Minibinder design against a 2-oxoglutarate dehydrogenase E1 domain protein

This site asks a binder to cover exposed aromatic rings and a proline while also satisfying a nearby arginine and threonine, polar groups that are costly to bury without partners. The target is the 2-oxoglutarate dehydrogenase E1 component/KDG C-terminal domain-containing protein of Homalodisca liturata, and the binder is a helical protein of 64 residues. All structures and binding outcomes here are computed predictions, not measurements.

Target sequence: MFKPYIKDETITSPGSVEKVILCCGKVFYDLKYERAKRKLDTKVAICRIEQVFPFPYSDLRKDMSQYPKAQVLWAQEEHKNQGWWDFVKTRVAAVVDRHVEYRGRAPSPAPSSGTKVMHDKEQVTFLEKCFS

Starting binder: SDEESEEKYVKIEIQWQEILEKMKENGEPDKEALFSILYEKKQRNRELYYLMLYVSIKVLAAMQ

Here is the predicted structure of the unmutated complex.
């Protein structure tokens, strides 16, 4: 069944969560793998906004009420100006009523990096920014 | 600023979407009441009217 918003079902103690990463699409799996590698499974929640319009205000508000003190991030693979950041920034901030931080590549007029080596390097940097 | 304008429209979007979702949960939406509210907004702010109309279409279209 399609769900516009998917909470992190692996979190059993929300009070221990220090960071919530919001994301969309397959980047979720990269984040999940990196979290496990860093042994942060109880400290970092990874939640998905899979349908941005209509924006899932109610689902997001309900879920984020479990994490009133956690840092909130939006993580995306796309360059800052090419993903959903510009759309979700204000909407997430209105729901959580606190600062929402961006994690991802800088703005770019080009859609993606041109080589596999460069892409892999950018992916390592991106993941470090998400979990630092 | 454009960011301050976006914040105002997002707040209205949230409120309107909550109203529509409650109507959806309660069954059949009162289309005359919806149209009356939208018509008032159209007279005052056409950009806002189109936002609210589009939200209405998307939220109510998800009703089966």
């Amino acid at each position: 069944m399609f769900k516009p918003y998917i909470k992190d079902e692996t979190i059993t103690s929300p009070g221990s969560v220090e960071k919530v990463i919001l994301c969309c699409g397959k980047v979720f799996y990269d984040l999940k793998y990196e979290r496990a590698k860093r042994k942060l499974d109880t400290k970092v929640a990874i939640c998905r906004i899979e349908q941005v319009f209509p924006f899932p205000y109610s689902d997001l508000r309900k879920d984020m009420s479990q994490y009133p003190k956690a840092q909130v991030l939006w993580a995306q693979e796309e360059h800052k100006n090419q993903g959903w950041w510009d759309f979700v920034k204000t909407r997430v901030a209105a729901v959580v009523d606190r600062h929402v931080e961006y994690r991802g590549r800088a703005p770019s007029p080009a859609p993606s990096s041109g080589t596999k080596v460069m892409h892999d390097k950018e992916q390592v940097t991106f993941l470090e920014k998400c979990f630092s | 600023s454009d960011e301050e304008s976006e914040e105002k429209y997002v707040k209205i979007e949230i409120q309107w979407q909550e109203i529509l979702e409650k109507m959806k949960e309660n069954g059949e939406p009162d289309k005359e009441a919806l149209f009356s509210i939208l018509y008032e907004k159209k007279q005052r702010n056409r950009e806002l009217y189109y936002l609210m109309l589009y939200v209405s279409i998307k939220v109510l279209a998800a009703m089966q």

The target presents F53, P54 and F55 on a loop, and Y57, D86, F87, T90, R91 and A94 on helices. At the start, binder helix 1 lies along target T90, R91 and Y57, while helix 3 rests against F53 and P54. All swaps are in the binder, and each trial is built on and compared with the best design so far.

1. When E3H/V10T/I14E/Q17E is modeled, the complex is greatly destabilized. Before these helix 1 swaps, E3 grazes target K89, V10 sits against T90 and R91, and I14 and Q17 cover Y57, with Q17 also hydrogen-bonding to the F55 backbone. The variant has no reliable pose. Placing carboxylates against an aromatic ring may be costly, but no single swap can be blamed.

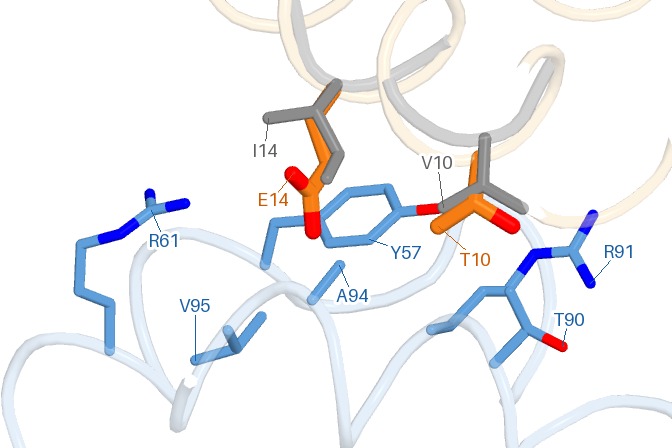
V10T and I14E overlaid on the earlier pose near target Y57, T90 and R91, with old side chains gray, new ones orange and target residues blue. In every panel, a dashed line is a polar contact in that particular model; some don't hold up in repeat predictions, and the text doesn't count them.

2. Upon Q17V, the complex is predicted to form far less readily. Valine cannot reproduce the glutamine's hydrogen bond to the backbone of target F55, although it could still cover Y57. The starting design may depend on that bond, but the variant's placement is too uncertain to tell.

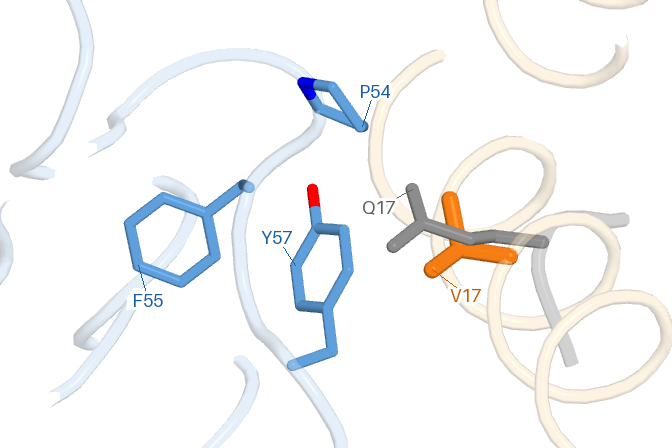
Q17V beside target P54, F55 and Y57.

3. With E7G in place, predicted binding falls. E7 on helix 1 leans on target T90, and without it no dependable pose emerges. Glycine removes the side chain and tends to loosen helices, either of which could matter.

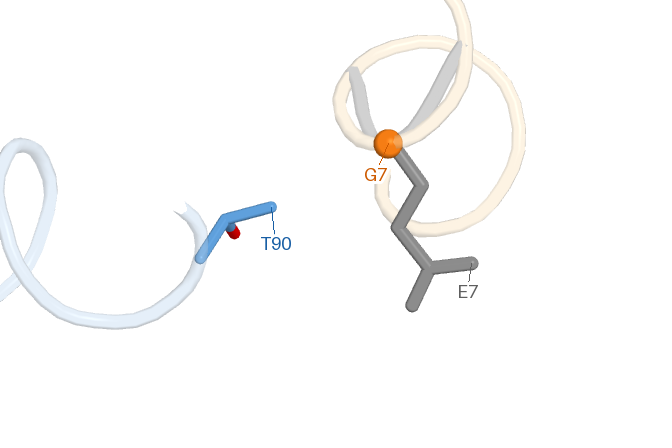
E7G beside target T90.

4. Judged against the best design so far, the E21D/K41A/L51K/V55T variant's predicted hold on the target is firmer. On helix 3, K51 lies against target F53, which L51 did not, while T55 only brushes the ring that V55 covered. Lysine's long hydrocarbon stem can suit an aromatic face while leaving its charge in water. D21 gives up a faint contact with target S58, and position 41 on helix 2 stays off the interface. Elsewhere, binder E6 gains a salt bridge to R91, V10 reaches Y57 and W16 meets F53, while binder E18 loses its salt bridge to R61 and binder Y54 and K58 leave F53. The gain may come from this broader resettling, and all four swaps are carried forward.

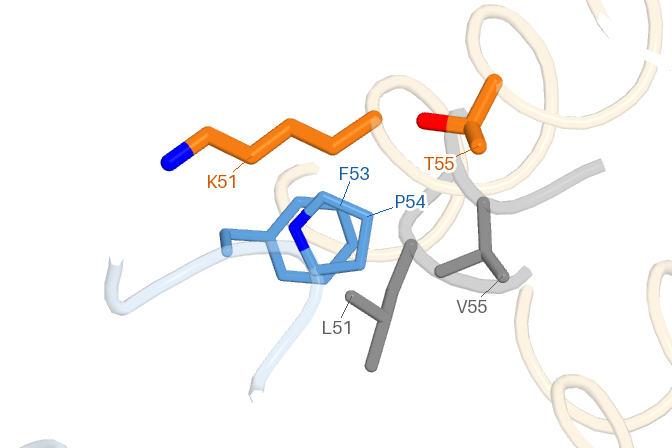
V55T and L51K near target F53 and P54, with the old binder overlaid on the new pose.

5. The modeled interface after E7H/V10Q/L48F/K51I is plausibly much less stable. Beforehand, E7 skims target T90, V10 nestles among Y57, T90 and R91, L48 on helix 3 touches F53 and F87, and K51 covers F53. Both contacting helices change at once and no trustworthy pose remains, so the cause is unresolved.

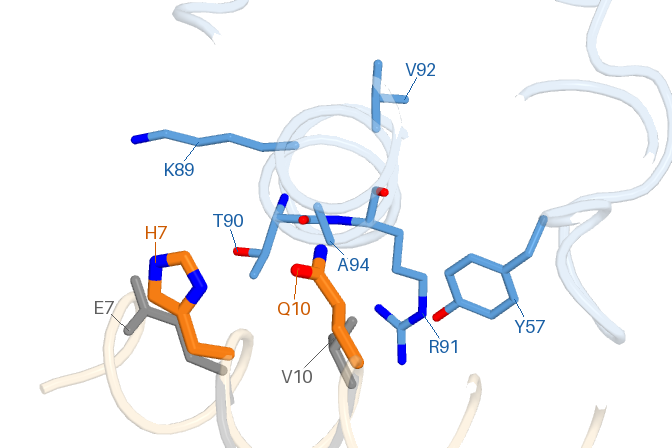
V10Q and E7H overlaid on the earlier pose near target Y57, T90 and R91.

6. Under V10I, predicted affinity goes down. Isoleucine keeps valine's contact with target R91 but loses Y57 and T90, and binder E6 loses its salt bridge to R91. The extra carbon may be more than this niche comfortably holds.

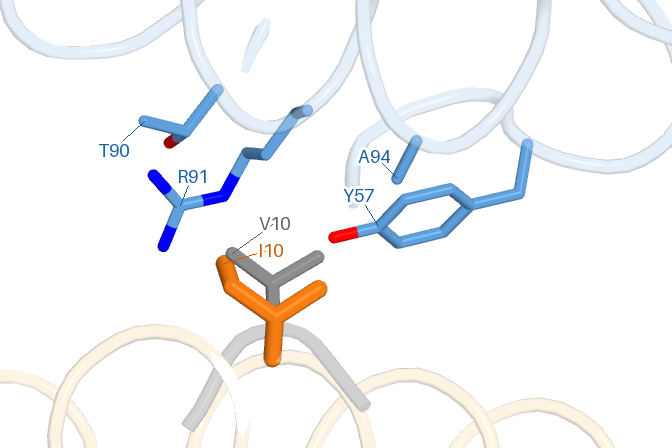
V10I among target Y57, T90, R91 and A94.

7. When S5E is modeled, the complex is stabilized. Neither side chain at this helix 1 position makes lasting contact with the target, and binder W16 slips off target P54, so the contacts do not explain the gain. Glutamate's greater preference for helices may contribute. S5E is carried forward.

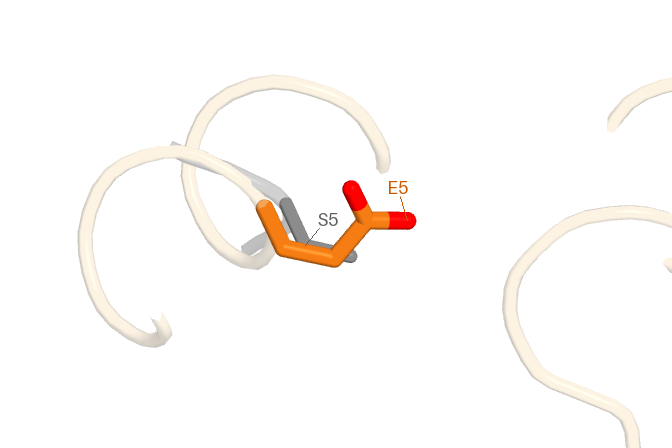
S5E, with no target residue near enough to draw.

8. Upon V10I, now alongside E5, the complex is predicted to form far less readily. This time isoleucine keeps target Y57, T90 and R91, and binder W16 regains P54, so the contacts offer no clear cause. Losses in both backgrounds suggest that valine's size and shape matter beyond its being hydrophobic.

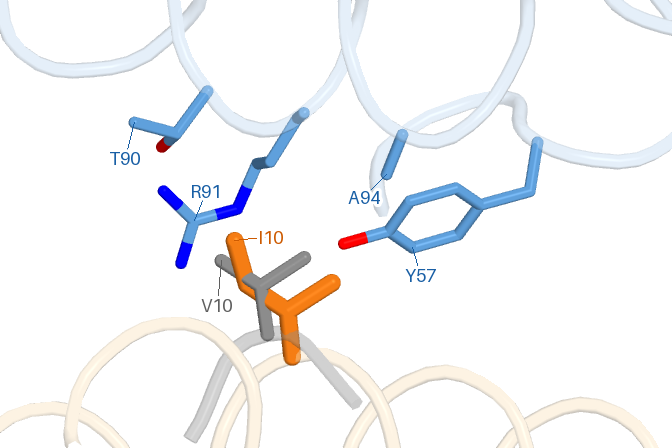
V10I beside target Y57, T90, R91 and A94.

9. With W16F in place, predicted binding falls sharply. W16 on helix 1 rests against target F53, whereas phenylalanine finds no lasting partner, and binder E13 now touches F53. The smaller ring probably lacks the reach of the indole.

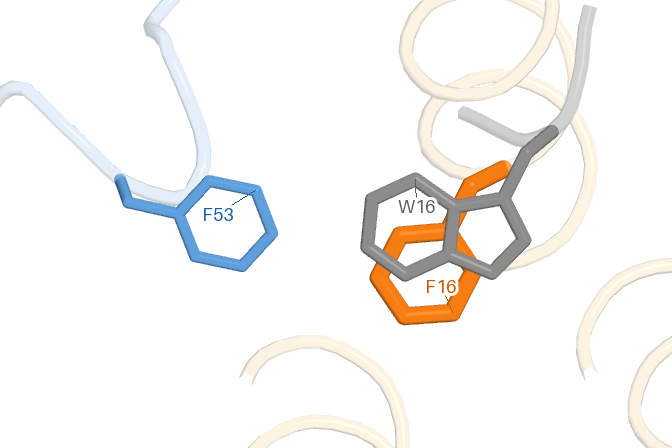
W16F beside target F53.

10. Judged against the best design so far, the E13L variant's predicted hold is much looser. From helix 1, E13 lies against target Y57, hydrogen-bonds to it and forms a salt bridge with R91. Leucine can supply neither polar interaction, which may be why the variant settles into no credible pose.

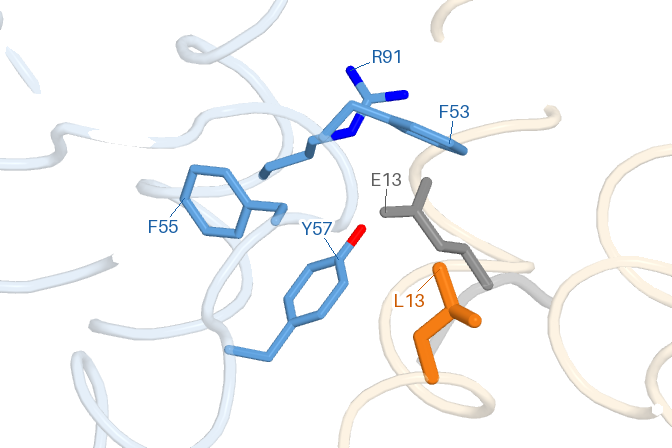
E13L among target F53, F55, Y57 and R91.

11. The modeled interface after E6H is plausibly far less stable. Both side chains sit against target T90, but binder V10 loses contact with R91. E6 also pairs with R91 in some models, so a mostly neutral histidine may forfeit a useful charge attraction.

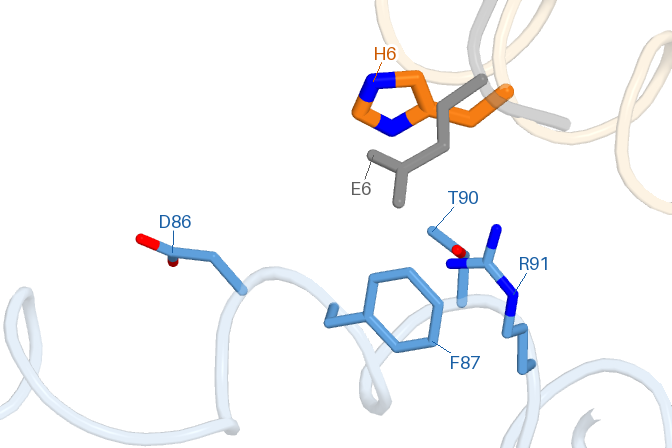
E6H near target D86, F87, T90 and R91.

12. Under E13W, predicted affinity goes down steeply. The swap removes the carboxylate linking target Y57 and R91, and the binder cannot be placed reliably. Tryptophan can in principle stack with either residue, but this result and E13L together suggest that glutamate's charge and hydrogen bonding matter more than hydrophobic bulk.

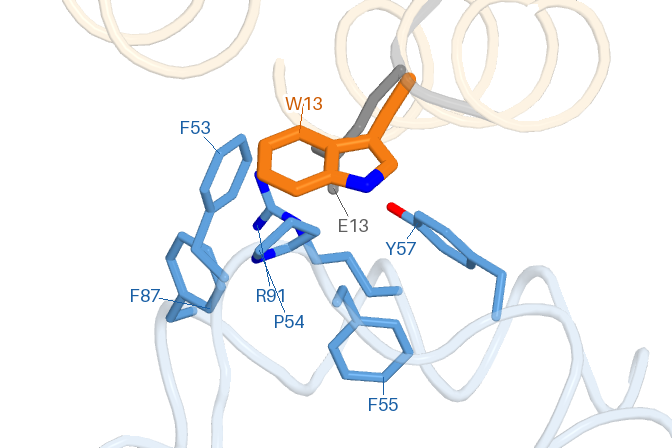
E13W overlaid on the earlier pose near target F53, Y57 and R91.

13. When W16L is modeled, the complex is destabilized. Like phenylalanine, leucine loses tryptophan's contact with target F53, again suggesting insufficient reach. Binder E13 picks up F53, Q17 hydrogen-bonds to the S58 backbone, and binder T55 settles against P54, which may explain why the loss is milder than with W16F.

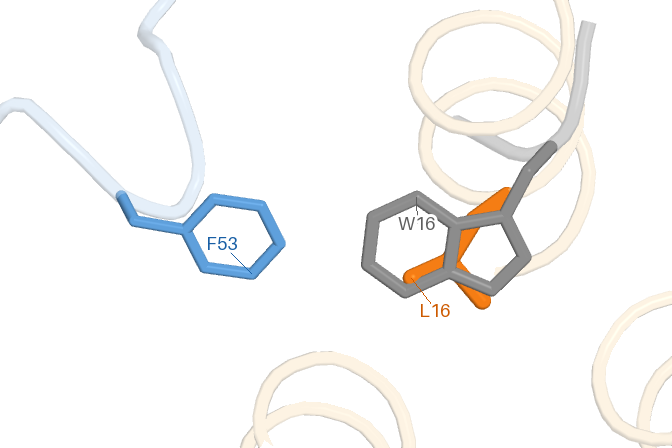
W16L beside target F53.

14. Upon E3S/V10D/E13G/D21E, the complex is predicted to form far less readily. E3 and D21 only graze target K89 and S58, respectively, whereas V10 and E13 both engage Y57 and R91. A charge in valine's niche and the loss of the E13 side chain are the likelier causes, though the swaps come together and yield no dependable pose.

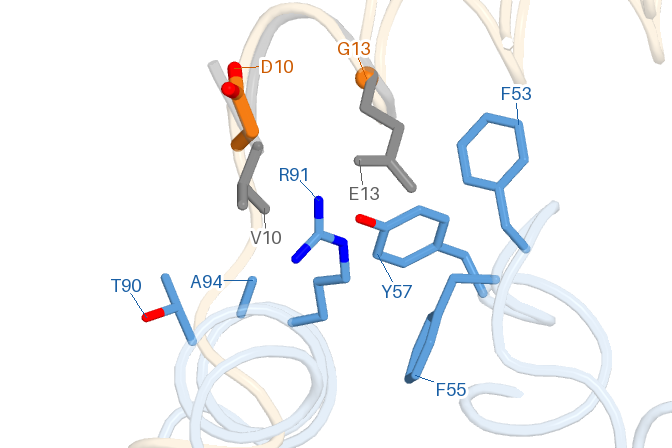
E13G and V10D overlaid on the earlier pose near target Y57, T90 and R91.

15. With Q17V in place, now alongside the swaps from trials 4 and 7, predicted binding rises. Valine gives up the hydrogen bond to the target's F55 backbone but stays against Y57, whose ring suits a compact nonpolar neighbor. Binder W16 regains P54, while L48 leaves F53. The same swap is strongly unfavorable in trial 2, so the intervening changes may have made the hydrogen bond dispensable. Q17V is carried forward.

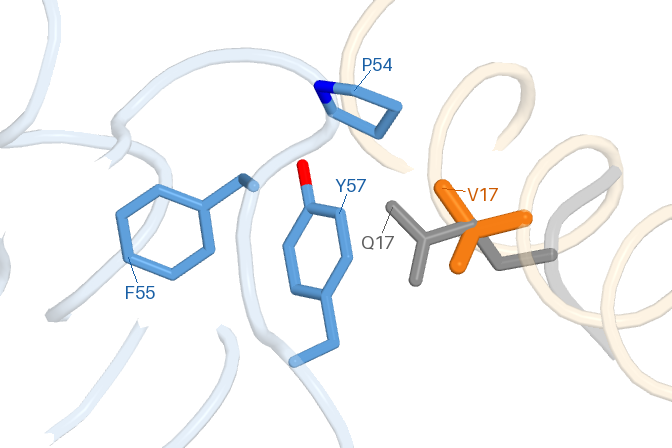
Q17V near target P54, F55 and Y57.

16. Judged against the best design so far, the E6Q/Y9D/V10Y/V17F variant's predicted hold is far looser. Before these helix 1 swaps, E6 hydrogen-bonds to target T90 and pairs with R91, Y9 skims F53 and R91, and both valines touch Y57. The variant's pose is uncertain. Lost charge at position 6 and crowding by the new rings are possible causes that cannot be separated here.

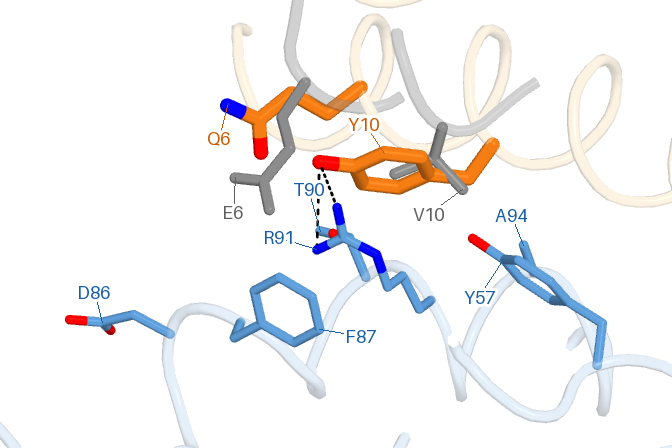
V10Y and E6Q near target Y57, T90 and R91.

The best design overall comes from trial 15 and carries S5E/Q17V/E21D/K41A/L51K/V55T. It is predicted to bind far better than the start, and its interface is modeled with confidence.

Final binder: SDEEEEEKYVKIEIQWVEILDKMKENGEPDKEALFSILYEAKQRNRELYYKMLYTSIKVLAAMQ

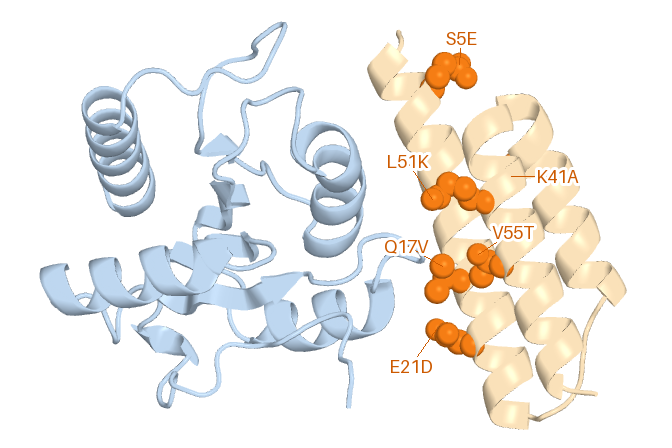
The whole final complex, with the target pale blue, the binder pale orange and side chains that differ from the start shown as orange spheres.

The predictions favor a binder whose first helix combines acidic side chains with closely fitted nonpolar ones. Glutamates at positions 6 and 13 pair with target R91 and hydrogen-bond to T90 and Y57, respectively. Position 10 favors a compact valine among those target residues, and position 16 a tryptophan large enough to reach F53 and P54. Binder I14 and V17 cover Y57, though valine at 17 is favored only with the earlier retained swaps present. On helix 3, L48 meets target F87 while K51 and M52 lay long side chains against F53, but none of these is tested alone. The predictions argue against uncharged replacements at 6 or 13, extra bulk at 10, smaller side chains at 16 and glycine at 7.